User: What surface of the target does this binder cover? The target is 5-formyltetrahydrofolate cyclo-ligase from Streptococcus, and the design is a 70-residue minibinder.

Target sequence: MEKSRVRQNMIVRLKALSPQERQAWSDWACRSICQQVAYQEARTIATFLSMSHELDTRCLIEQALRDGKVVLAPKTYGKGRMVFVPYDPHDLKLSSYGVWEPRSDEAVDPSEIDLIHVPGLAWNEAGYRVGYGGGFYDRYLKDYQGMTVSTIYDFQRCDFIEEEFDQAVREVLCYERNDK

Starting binder: GLTPIEEAQELIEDSPAGAMILQNILDLGPEEIEEVLKKFKKYLKELEDEPDDGEEVFKAFKKALDEVRQ

Predicted structure:
């Protein structure tokens, strides 16, 4: 399936989730990541600040802070470059397209990040993604040696062929629509 | 040929800004999409050589969208 059609389909389906469905997915994702050994052992974790159609990462962020983790959030620059900066809810700026980013430029070295929670639109069986990314995460993960995890809705798993320089996510945790 | 939505995806970067642009385009009718894309292409050309700043790209799109929907 062509990546452009995958993106269109996934955005349509993600927009169609009810607030209740999105909340259930988000709560599950928070619990599921917190149960990972990689999370329990991590001192520093990175996650994303959700766009409106994405799972809501606020539960995970709040829990990680309560667990004494250093929490990082992404900041993007031109030419597909991104960094992770310590999360500070009082030091955020909302972009014109509705994404919160840190105002600070004090990037944390990738070698200090124990776990990255990776967003996207679709994942294949090998853990590769179709993302929004402009290659942001693929470029960032090229030199990253730590743990990566994604928490996806069941419909986000689909078949596509990854490209040569794409980076797979190590753990893909999939939410099944059968509530516990 | 490309459908209007496929053409729109060729214009936007695979980025958070691009994802939000696509989300807005999916709410439009075919005639609106064509009008918005025409203006968006114009405003993208008015940016410097390579508009790789998501803020600038989204602002160009929003300007195009607002003009079509006025």
């Amino acid at each position: 399936m062509e990546k452009s059609r995958v993106r269109q389909n996934m955005i349509v389906r993600l927009k169609a989730l009810s607030p209740q469905e999105r909340q259930a997915w988000s709560d599950w994702a928070c619990r599921s990541i917190c149960q990972q050994v990689a999370y329990q052992e991590a001192r520093t974790i990175a996650t994303f600040l959700s766009m409106s159609h994405e799972l809501d990462t606020r539960c995970l962020i709040e829990q990680a802070l309560r667990d004494g983790k250093v929490v990082l959030a992404p900041k993007t620059y031109g030419k597909g470059r991104m960094v992770f900066v310590p999360y500070d809810p009082h030091d955020l700026k909302l972009s014109s397209y509705g994404v919160w980013e840190p105002r600070s430029d004090e990037a944390v070295d990738p070698s200090e990040i124990d776990l990255i929670h990776v967003p996207g639109l679709a994942w294949n069986e090998a853990g590769y993604r179709v993302g929004y990314g402009g290659g942001f995460y693929d470029r960032y993960l090229k030199d990253y040696q730590g743990m990566t995890v994604s928490t996806i809705y069941d419909f986000q798993r689909c078949d596509f062929i990854e490209e040569e320089f794409d980076q797979a996510v190590r753990e893909v945790l999939c939410y099944e629509r059968n509530d516990k | 040929g490309l459908t209007p939505i496929e053409e729109a995806q060729e214009l936007i970067e695979d980025s958070p800004a691009g994802a939000m642009i696509l989300q807005n385009i999916l709410d439009l009718g075919p005639e609106e999409i064509e009008e918005v894309l025409k203006k968006f292409k114009k405003y993208l050309k008015e940016l410097e050589d390579e508009p790789d700043d998501g803020e600038e790209v989204f602002k160009a799109f929003k300007k195009a969208l607002d003009e079509v929907r006025q």

Advisor: It covers one face of the target's N-terminal helix, including S4, R7, Q8, I11 and K15, and loops bearing K79, Y97 and Y132. This surface mixes positive charges with aliphatic and aromatic patches. All structures and outcomes here are computed, and none comes from a measurement.

User: The first trial makes Q9→E and M20→Y in the binder. What happens?

Advisor: Q9, in helix 1, hydrogen-bonds to the backbone of target S4, while M20, in helix 2, rests against target M51 and Y97. The pair is predicted to strengthen binding and becomes the running best.

E9 hydrogen-bonds to target S4 and forms a salt bridge with R7, and Y20 keeps only the target Y97 contact. The binder also shifts: its D14 leaves target R7 and pairs with the backbone of target K79 and G80. The new charge pairing may contribute, but this trial cannot separate the mutations.

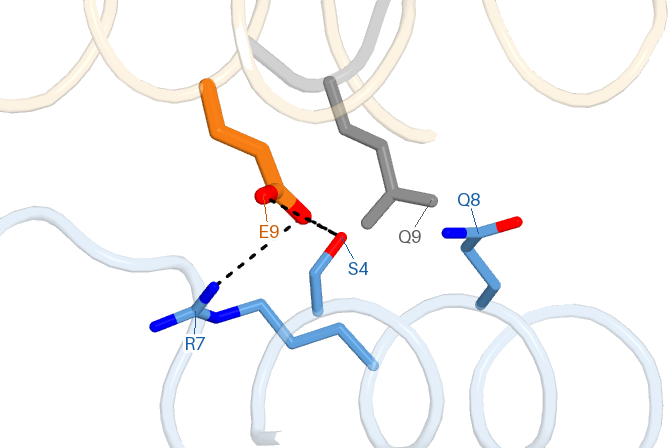
Q9→E beside target S4, R7 and Q8, with the old side chain gray, the new one orange and target residues blue. In every panel, a dashed line is a polar contact in that particular model; some don't hold up in repeat predictions, and the text doesn't count them.

User: What about L26→F with F58→V?

Advisor: L26, in helix 2, lies against target Q8 and I11, and F58, in helix 4, against target S96 and Y97. The change is computed to be strongly unfavorable and is dropped. The binder cannot be placed reliably, so crowding at position 26 and lost aromatic packing at 58 are only guesses.

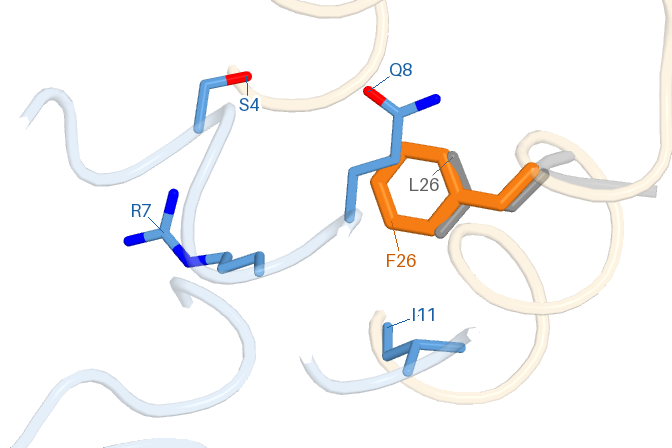
L26→F with target S4, R7, Q8 and I11.

User: How do A19→L and E55→L fare?

Advisor: A19, in helix 2, sits against target M51 and Y132, while E55, in helix 4, hydrogen-bonds to target S96. These mutations are predicted to diminish binding sharply, so the running best stands. No dependable arrangement emerges. Leucine may be too large at 19 and cannot make side-chain hydrogen bonds at 55, but either could be responsible.

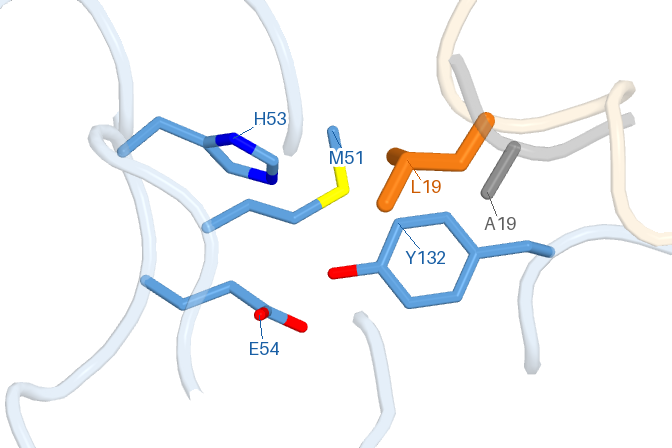
A19→L near target M51, H53, E54 and Y132.

User: What does D14→G do?

Advisor: D14, in the loop after helix 1, makes backbone hydrogen bonds with target K79 and G80, leans on K79 and forms a salt bridge with target R139. The modelled interface improves, and G14 is carried forward.

Glycine keeps the backbone bonds while giving up the packing and the salt bridge, so the contacts alone do not explain the gain. Its conformational freedom may let the loop pair with less strain.

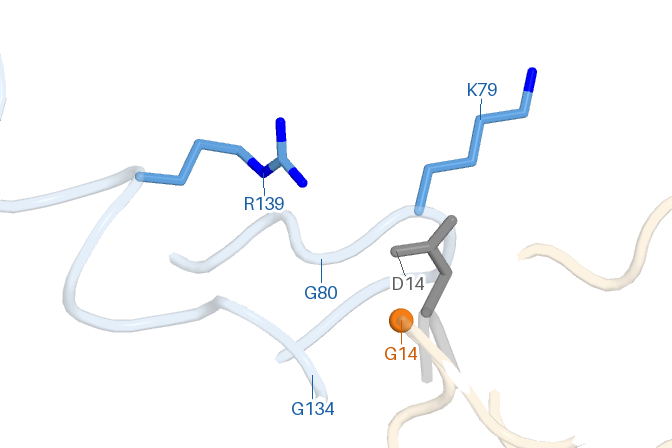
D14→G with target K79, G80, G134 and R139.

User: And P16→D together with Y20→F?

Advisor: The loop residue P16 nestles against target T76, Y77 and G78, and Y20 against target Y97. This combination is expected to hurt considerably and is discarded.

D16 still touches target T76 and hydrogen-bonds to Y97, but loses Y77 and G78. Since F20 retains its contact with target Y97, losing proline's packing and rigidity is a plausible cause, though it is not isolated.

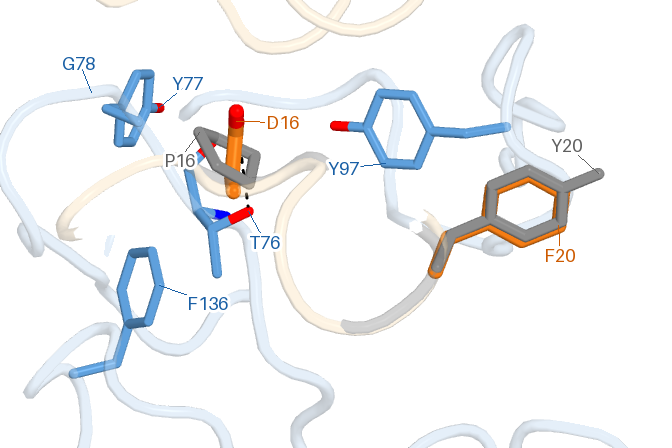
P16→D and Y20→F among target T76, Y77, G78, Y97 and F136.

User: What comes of E9→L alone?

Advisor: E9 holds target S4 by a hydrogen bond and target R7 by a salt bridge. Leucine is predicted to weaken binding, so glutamate stays. L9 touches both residues but makes neither polar interaction, which suggests that packing alone cannot replace the carboxylate.

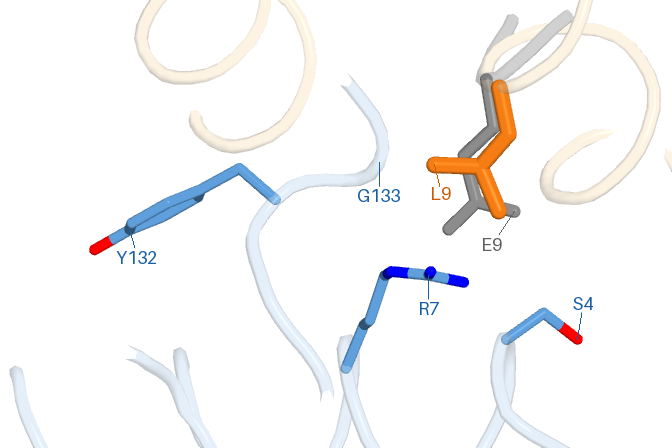
E9→L beside target S4, R7, Y132 and G133.

User: How does the design respond to G14→M and E50→W?

Advisor: G14 pairs with the backbone of target K79 and G80, and E50, in the loop before helix 4, forms a salt bridge with that same lysine. The modelled interface deteriorates badly, and neither mutation is kept. There is no trustworthy structure to inspect. Methionine could restrict the loop, and tryptophan removes a complementary charge.

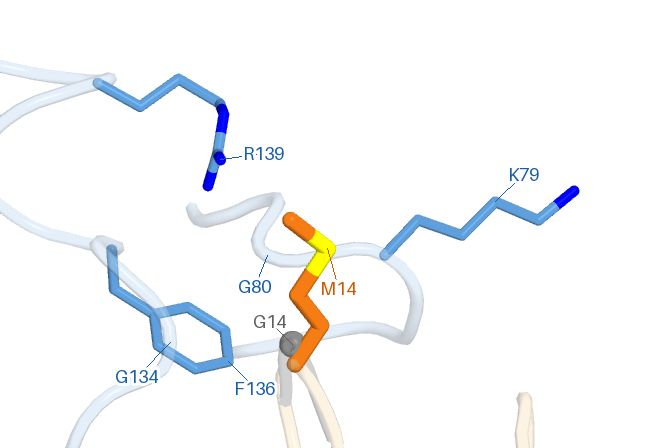
G14→M near target K79, G80, F136 and R139.

User: What about A19→G with G54→A?

Advisor: A19 contacts target M51 and Y132, whereas the loop residue G54 only grazes target Y97. The pair is computed to be highly unfavorable, leaving the running best unchanged.

G19 hardly reaches target Y132. A54 gains packing against target Y97, but binder E50 loses its salt bridge and D52 its backbone pairing with target G78. Glycine may loosen helix 2, while alanine may distort the loop.

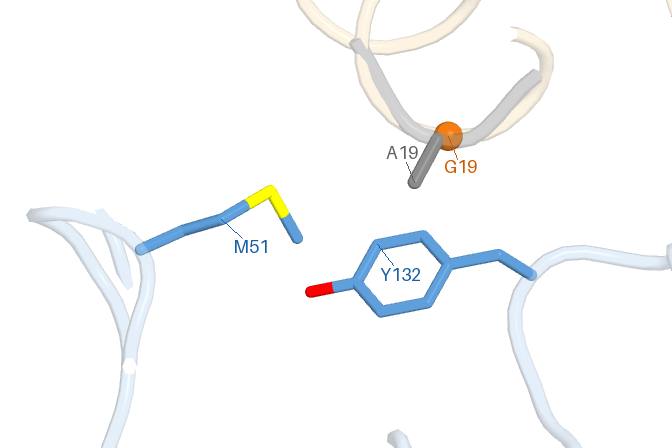
A19→G with target M51 and Y132.

User: What is the result of Y20→W and P51→D?

Advisor: Y20 lies against target Y97, and the loop residue P51 just brushes target G78. Together the mutations are predicted to boost binding, and both join the running best.

Each new residue keeps its predecessor's partner. Elsewhere, binder E13 gains a salt bridge with target R139, P16 meets target F136, and L22 meets target R7. The larger ring or the altered loop may seat the binder more closely.

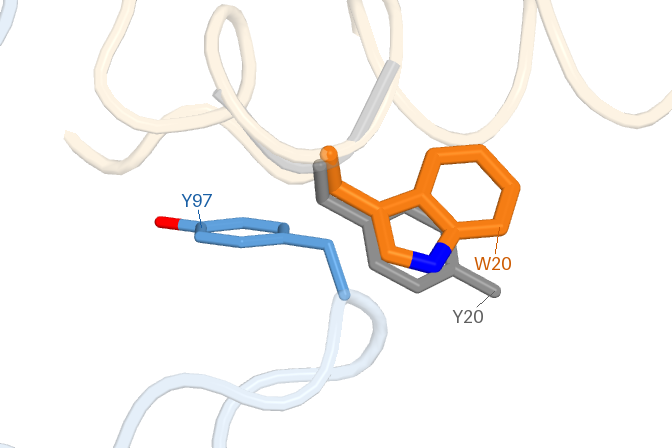
Y20→W beside target Y97.

User: How about D52→R and D53→V?

Advisor: In the loop before helix 4, D52 touches target Y77 and hydrogen-bonds to the backbone of G78, while D53 uses its own backbone to bond to target Y97. Replacing them is expected to hurt, so both aspartates remain.

R52 makes only glancing contact with target G78, V53 has no lasting partner, and binder E50 loses its salt bridge to target K79. Making the loop less acidic beside a lysine probably works against it, and its shape may also change.

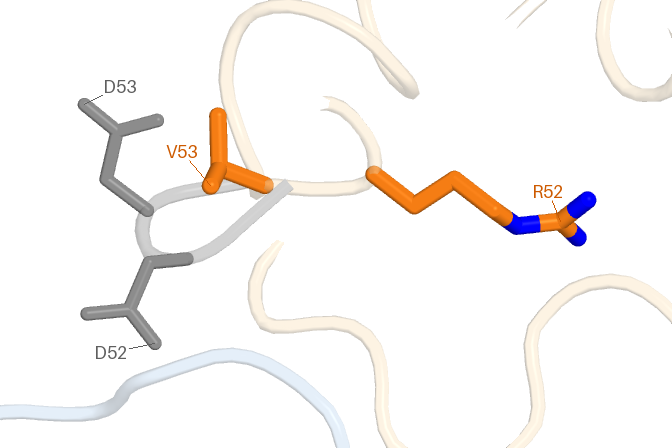
D52→R and D53→V, with the old binder laid onto the new pose and no target residue near enough to draw.

User: What follows from E9→T with A17→F?

Advisor: E9 engages target S4 and R7, and A17, at the start of helix 2, sits against target Y97. Binding is predicted to weaken greatly, and the pair is set aside. The binder's placement becomes uncertain. Threonine lacks glutamate's reach and charge, and phenylalanine may not fit where alanine does, but their shares are unknown.

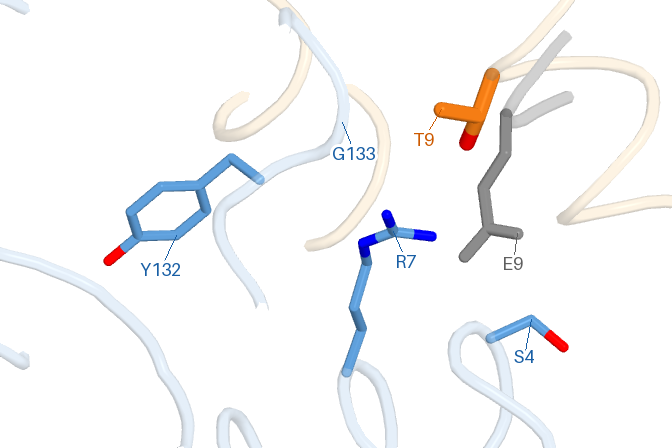
E9→T near target S4, R7, Y132 and G133.

User: And L26→E with V68→A?

Advisor: L26 covers target Q8 and I11, while V68, in helix 4, has no consistent contact with the target. Here the modelled interface deteriorates markedly, so the running best holds.

E26 touches target V12 instead, A68 still has no partner, and binder E50, D52 and D53 each lose a polar interaction. A charge probably suits the patch around target I11 poorly, although alanine at 68 could also disturb the binder's fold.

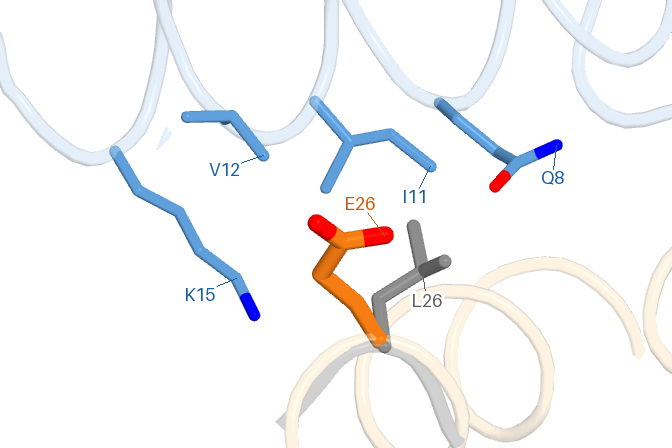
L26→E with target Q8, I11, V12 and K15.

User: What do Q23→V and L26→V do?

Advisor: Q23, in helix 2, touches target I11, K15 and Y132 and hydrogen-bonds to target H53, while its backbone bonds to K15. L26 rests on target Q8 and I11. The double mutation is computed to be favorable and is carried forward.

V23 keeps target I11 and the backbone bond but loses the other contacts, and V26 keeps both of leucine's partners. Binder L22 now reaches target Y132, and E55 settles against target S96. Compact nonpolar side chains may let the helix sit more snugly, though neither valine is tested alone.

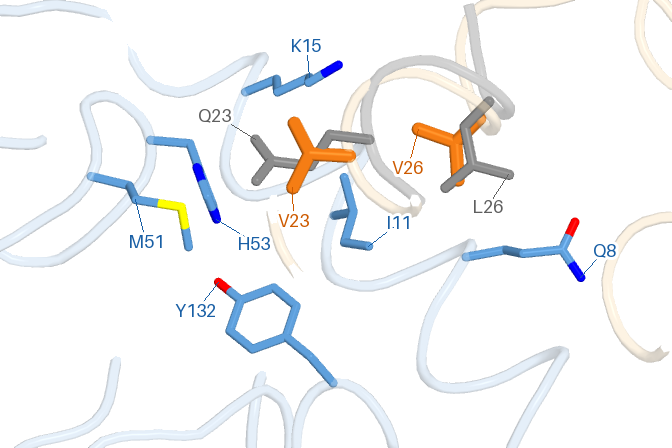
Q23→V and L26→V among target Q8, I11, K15, H53 and Y132.

User: How do S15→N and G18→Q turn out?

Advisor: The loop residue S15 skims target F136, and G18, in helix 2, has no regular partner. The pair is predicted to diminish binding and is not adopted.

N15 stays marginal, while Q18 hydrogen-bonds to the backbone of target Y132 and G134 and lies against Y132 and F136. However, binder E13 loses target R139, and L22 loses target R7. The added bulk may win local contacts at the expense of the wider fit.

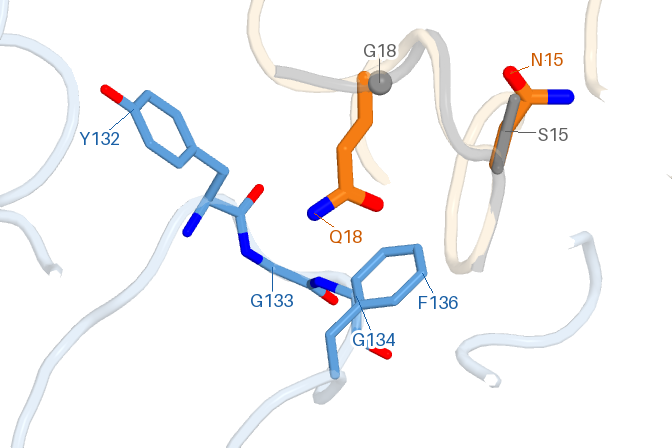
G18→Q and S15→N near target Y132, G133, G134 and F136.

User: What happens with E9→W?

Advisor: E9 lies against target S4 and R7, with its hydrogen bond and salt bridge intact. Tryptophan is expected to hurt severely and is rejected. W9 touches target R7 and G133 without either polar interaction, and binder E13 loses its salt bridge too. As with leucine, the missing carboxylate is a likely cause, perhaps compounded by size.

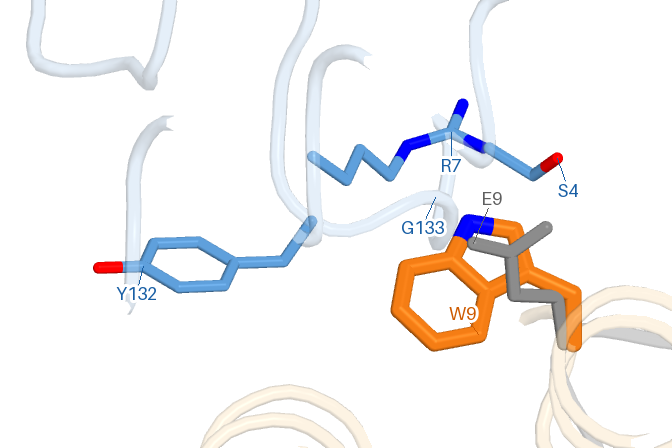
E9→W beside target S4, R7, Y132 and G133.

User: Which design is best overall?

Advisor: It carries Q9→E, D14→G, M20→W (by way of tyrosine), Q23→V, L26→V and P51→D. Together these are predicted to strengthen binding greatly over the start.

Final binder: GLTPIEEAEELIEGSPAGAWILVNIVDLGPEEIEEVLKKFKKYLKELEDEDDDGEEVFKAFKKALDEVRQ

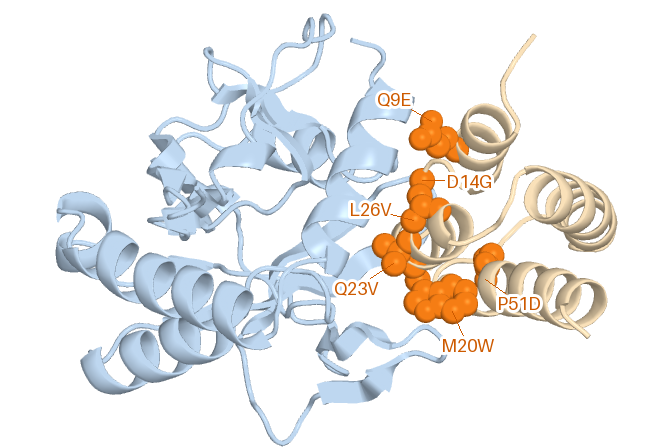
The whole final complex, with the target pale blue, the binder pale orange and side chains that differ from the start as orange spheres.

User: What does this target want from a binder?

Advisor: The predictions favor glutamate at binder position 9, facing target S4 and R7, and glycine at 14, paired with the backbone of target K79 and G80. Single mutations support both choices.

The rest is inferred from paired mutations and contacts. The models favor compact nonpolar residues at 23 and 26 over target I11, proline at 16 against target T76 to G78, alanines at 17 and 19, and aromatic rings at 20 and 58 around target Y97. Binder E13, D27, D52 and E55 add polar links to target R139, K15, G78 and S96, respectively.

The predictions argue against hydrophobic replacements at 9 and, less certainly, against bulk at 14 or 17 to 19, glycine at 19, a charge or large ring at 26, and removing acidic residues from positions 50 to 55.